# Designing a minibinder for glycine cleavage system H protein 1

The target is glycine cleavage system H protein 1 from Clostridia, and the binder has 63 residues. All structures and outcomes here are computed, and none comes from a measurement.

Target: MKVLEDLYYSKDHVWVKVEGDKAYIGITDYAQDSLGDAEYIELPEVGTEFTAGDVLGVIESAKAASDVYIPVDGEVIEVNNAVAEDPSLVNSDPYGSWLVAVRLKDKAQVEKLMKAEEYKKFLET

Starting binder: RSAEEILLEYLEKIRTRMQAAKAEEGSPDAREILKRYKKILRNRYKRTKSERAKRVILELLGI

Predicted complex (target, then binder):
């Protein structure tokens, strides 16, 4: 399973890419492989406020419906309409297929997430 | 395209897959596919705000 070095990872297989006080959020290569071929993605509206642990969206395949748990507090400032239009992008390019971008409320929350090495070890258990 | 249009297109894909599975009725694989799509449809019914989508979902569930 592919794991990028410059991301943060949750135990729910969600990645976070930080750019200043903004973060892009998507599902990992492990998550997309486990889910199967994505057929539909429910995403929130811009302006939606989340607390860490909330369900930010749902990805549905013929195999399963998978809730996407946001690992940080934030307000949605961008939604990836390209992924909503073509859910298979999360399968072919999970790390390029961000779901939402949020304005972070507390960057310290990101520091509590796993880095790539820790996430790789997590996947082995 | 609107969120409703995307959802309605998804429901048509589900219809096609369920019809294909029903053509193989009796197969354990086909029965499992039908069970999974029915669960997905029930969840979509609870979550969607689209009255058009709700009606399509009920039709697919045979209600």

The target's site is acidic, spanning strand residues E39, Y40, E42, E60, S61, A64 and A65, loop residues L43, E45, A62 and K63, and helix residues A84 and E85. Each mutant is compared with the working design, the best so far.

## R36I

Q: Is predicted binding lower or higher after R36I?

A: Higher. In binder helix 2, arginine only grazes target A62 and K63, whereas isoleucine packs against K63. It may suit the lysine's hydrocarbon stem while removing a like charge. The change is kept.

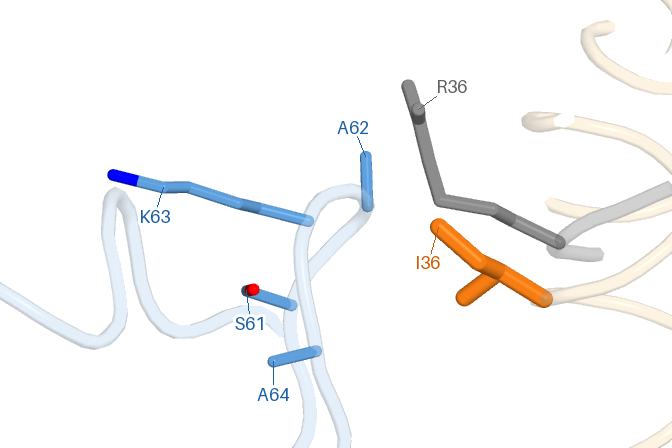
R36I near target A62 and K63, with the old side chain gray, the new one orange and target residues blue. Each close-up shows one of several predicted models, with close polar atoms joined by dashes; some don't hold up in repeat predictions, and the text doesn't count them.

## Y10L

Q: Is the Y10L mutant predicted to bind worse than the working design?

A: Yes, far worse. Y10, in binder helix 1, lies against target E39, Y40 and E60 and hydrogen-bonds to E60. Leucine lacks both ring and hydroxyl, and the mutant finds no reliable placement. Y10 stays.

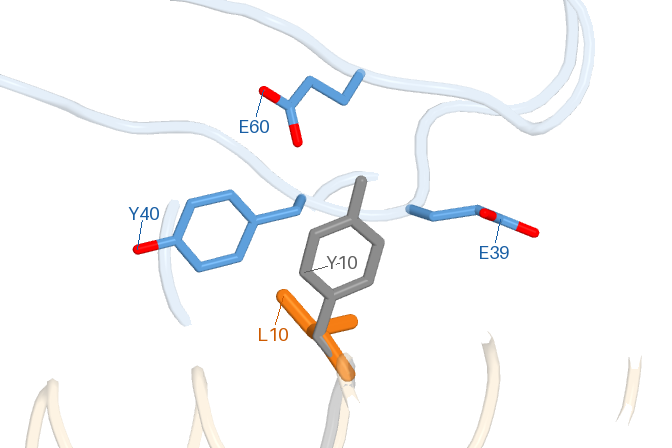
Y10L overlaid on the earlier pose, beside target E39, Y40 and E60.

## Y10D

Q: Would Y10D tighten or loosen the modelled grip?

A: Loosen it greatly, leaving no dependable pose. Aspartate gives up the tyrosine's packing and probably repels target E39 and E60. It is dropped.

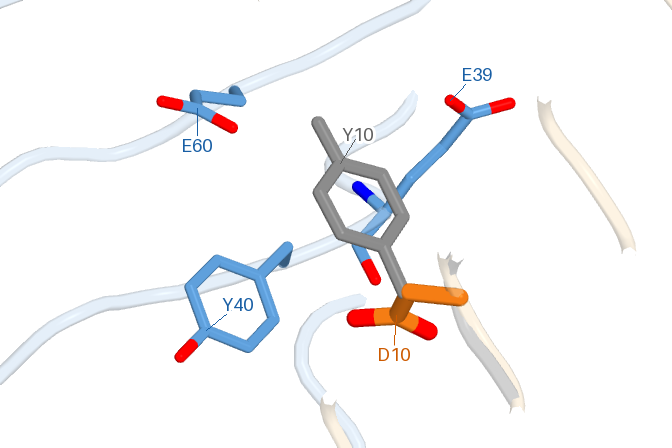
Y10D overlaid on the earlier pose, beside target E39, Y40 and E60.

## A3K

Q: Is computed binding lower or higher after A3K?

A: Higher. In binder helix 1, alanine makes no lasting contact, while lysine just reaches target E45. Charge attraction may help, though so light a touch explains little. The change is kept.

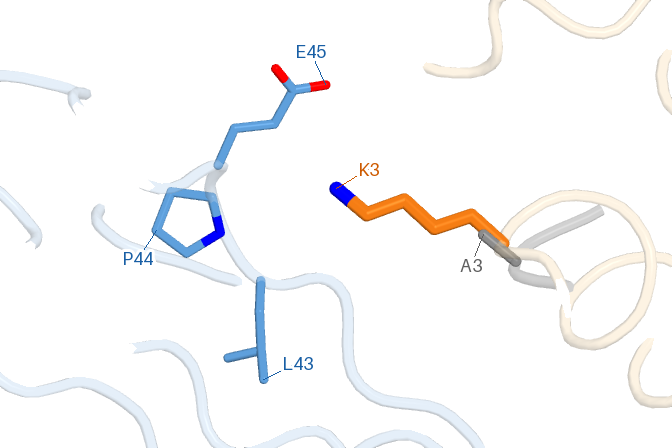
A3K near target L43, P44 and E45.

## I40M

Q: Is I40M expected to bind worse than the working design?

A: Yes, worse. Both side chains rest against target E60 from binder helix 2. Binder Y10 gains packing on E60, but I36 loses target K63 and Y37 loses its hydrogen bond to target E39. The flexible methionine may shift how the helix sits, and I40 stays.

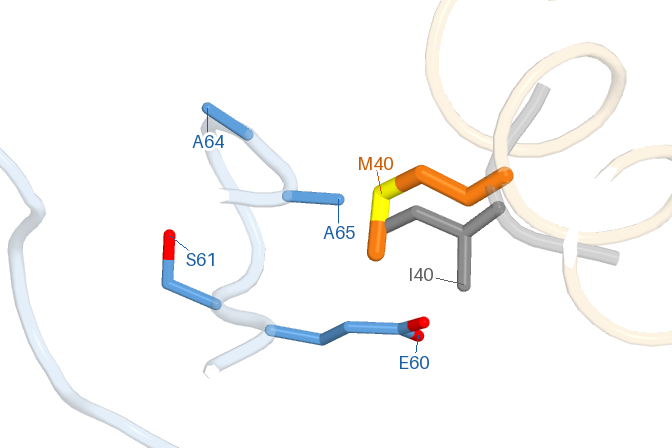
I40M near target E60, S61, A64 and A65.

## K3R

Q: Would K3R tighten or loosen the predicted grip?

A: Neither, likely. Arginine brushes target L43 instead of E45, and binder R44 gains packing on target E42. Either long, positive side chain seems acceptable here, and K3 stays.

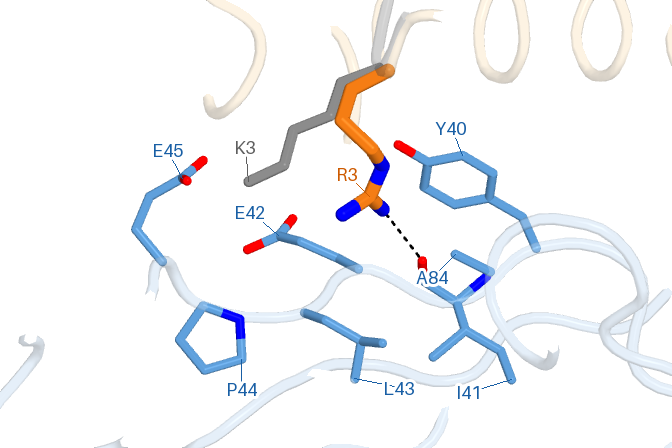
K3R near target E42, L43 and E45.

## Y10S

Q: Is modelled binding lower or higher after Y10S?

A: Much lower. Serine keeps a hydroxyl but seems too short, only skimming target Y40 and missing E60. Binder R47 picks up target V58 and E60, but I36 and Y37 lose their hold on target K63, E39 and A62. The change is dropped.

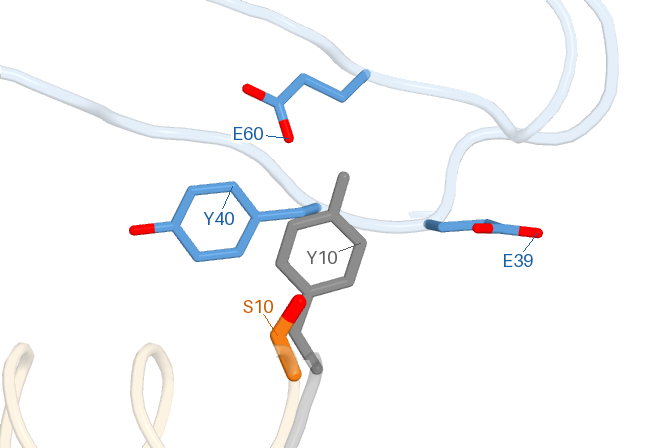
Y10S beside target E39, Y40 and E60.

## L7W

Q: Is L7W predicted to bind worse than the working design?

A: Yes, far worse. Leucine in binder helix 1 nestles against target Y40, while the tryptophan mutant has no trustworthy pose. The double ring is probably too bulky, and L7 stays.

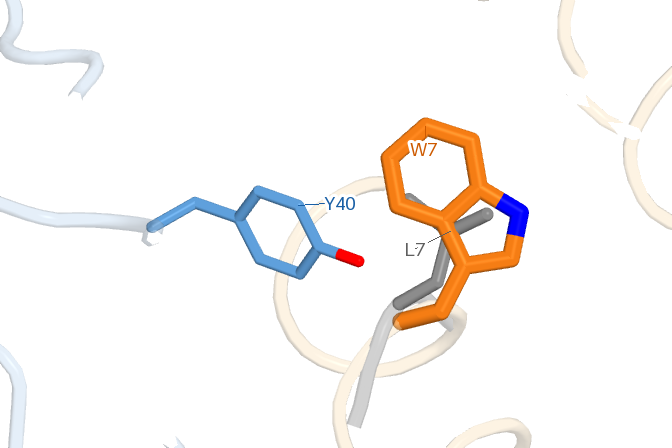
L7W beside target Y40.

## R44V

Q: Would R44V tighten or loosen the computed grip?

A: Loosen it greatly. From binder helix 2, R44 packs against target Y40 and E60 and forms salt bridges with E42 and E60. Short, nonpolar valine merely grazes E60, and new packing of binder R47 on target V58 evidently cannot compensate. The change is dropped.

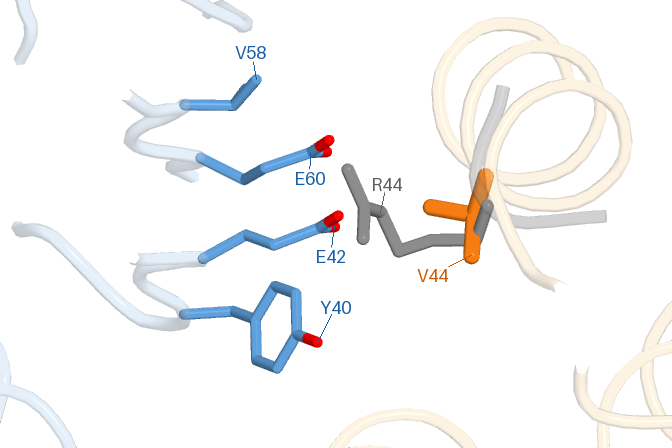
R44V among target Y40, E42, V58 and E60.

## Y10E

Q: Is predicted binding lower or higher after Y10E?

A: Much lower, with no convincing pose. Glutamate is longer than aspartate but still brings negative charge toward target E39 and E60. Since uncharged replacements also fare badly, losing the tyrosine itself is probably the shared problem. Y10 stays.

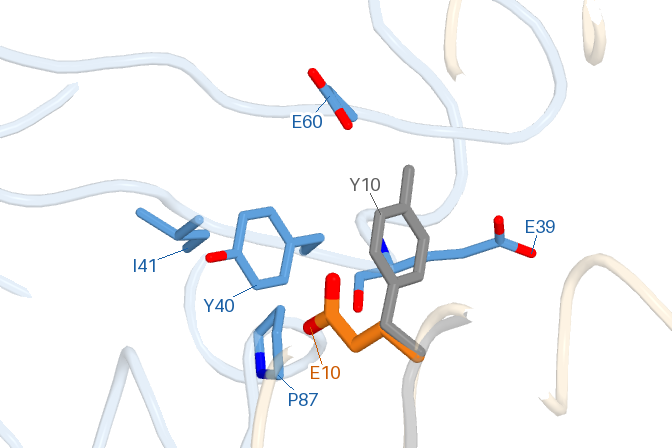
Y10E overlaid on the earlier pose, near target E39, Y40 and E60.

## R44L

Q: Is R44L expected to bind worse than the working design?

A: Yes, worse. Leucine keeps the packing on target Y40, perhaps why it costs less than valine, but loses both salt bridges. Binder Y10 and R47 gain contacts with target E60, while I36 slips off target K63. The change is dropped.

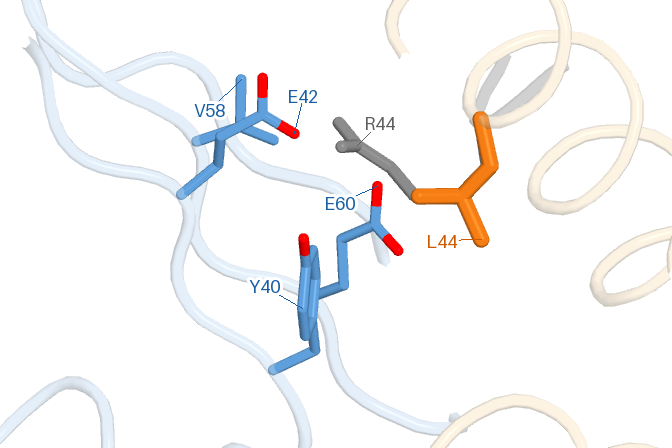
R44L among target Y40, E42, V58 and E60.

## R1I

Q: Would R1I tighten or loosen the modelled grip?

A: Neither, likely. In the binder's opening loop, arginine packs and forms a salt bridge with target E85, which isoleucine hardly reaches. That peripheral pairing appears to add little. R1 stays.

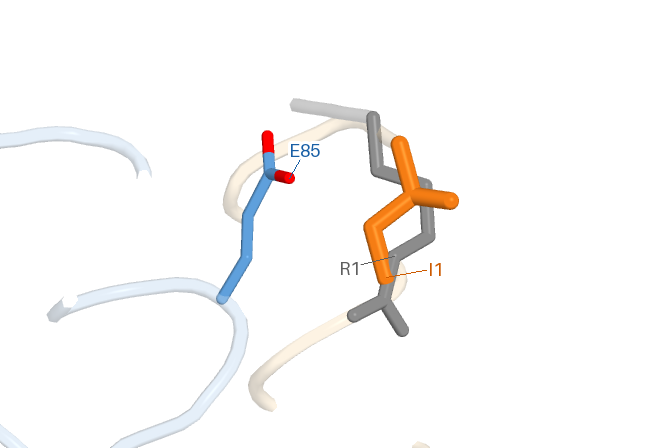
R1I beside target E85.

## R44H

Q: Is computed binding lower or higher after R44H?

A: Higher. Histidine gives up both salt bridges but still packs against target Y40 and E60, and hydrogen-bonds to E60. Binder Y10 gains packing on E60, and R47 forms a salt bridge with it. Those two gains also accompany leucine, so the likely advantage is a compact ring offering both packing and a polar partner for E60. The change is kept.

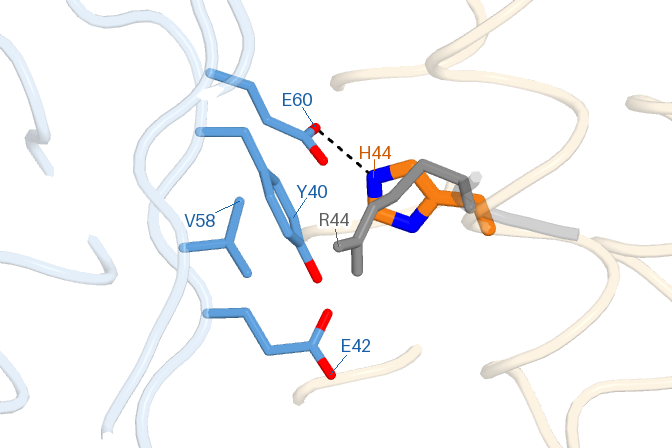
R44H among target Y40, E42, V58 and E60.

## K3V

Q: Is K3V predicted to bind worse than the working design?

A: Yes, worse. By now binder K3 forms a salt bridge with target E45, whereas valine only brushes target Y40. As with alanine, it probably lacks the necessary reach and charge. K3 stays.

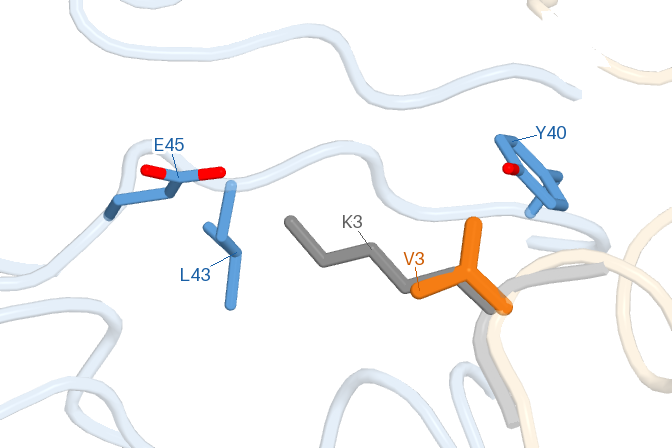
K3V near target Y40, L43 and E45.

## K13R

Q: Would K13R tighten or loosen the predicted grip?

A: Neither, likely. Lysine in binder helix 1 scarcely meets target E39, while arginine hydrogen-bonds to that residue's backbone. The extra bond brings no clear benefit, for reasons the contacts don't reveal. K13 stays.

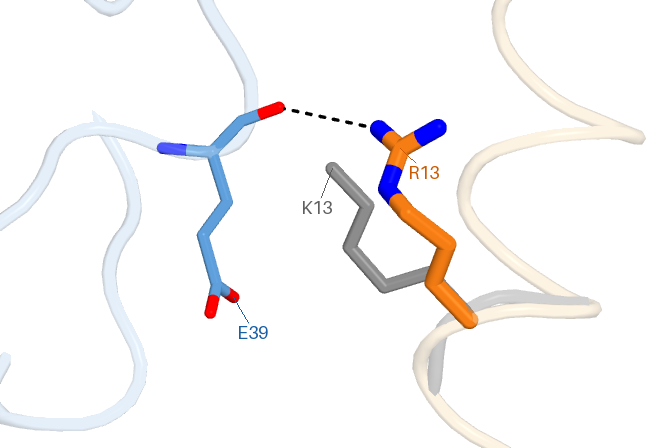
K13R beside target E39.

## Y37F

Q: Is modelled binding lower or higher after Y37F?

A: Lower. In binder helix 2, phenylalanine preserves the packing on target A62 but loses the hydrogen bond to target E39. Only the hydroxyl differs, so that bond probably matters. Y37 stays.

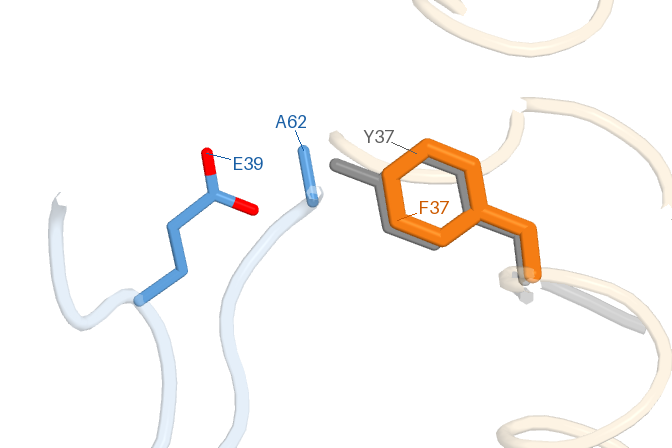
Y37F beside target E39 and A62.

## The final design

The best design is A3K+R36I+R44H, predicted to bind far better than the start, with a confidently modelled interface.

Final binder: RSKEEILLEYLEKIRTRMQAAKAEEGSPDAREILKIYKKILRNHYKRTKSERAKRVILELLGI

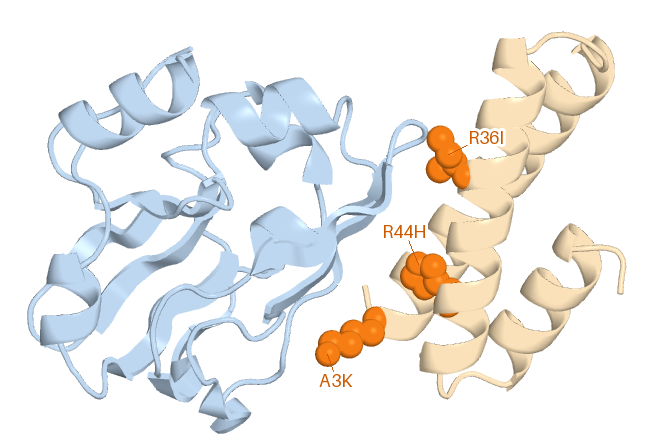
The final complex, with the target pale blue, the binder pale orange and the changed side chains as orange spheres.

## What the target wants

The predictions favor a core around target Y40 and E60. Binder position 10 wants tyrosine, which packs and hydrogen-bonds, and position 44 does best with histidine, which also does both. Binder I6 and L7 cover target Y40, and I40 rests on E60. Nearby, isoleucine at binder position 36 suits target A62 and K63, while Y37 offers its hydroxyl to target E39.

Positive side chains meet the surrounding acids: binder K3 pairs with target E45, R17 with E39, and R47 with E42 and E60. Of these three, only position 3 is varied, and it favors lysine or arginine. Binder positions 1 and 13 tolerate the changes tried.

The predictions discourage small, aliphatic or acidic replacements for binder Y10, a bulky ring at 7, purely nonpolar side chains at 44, methionine at 40, valine at 3 and loss of the hydroxyl at 37.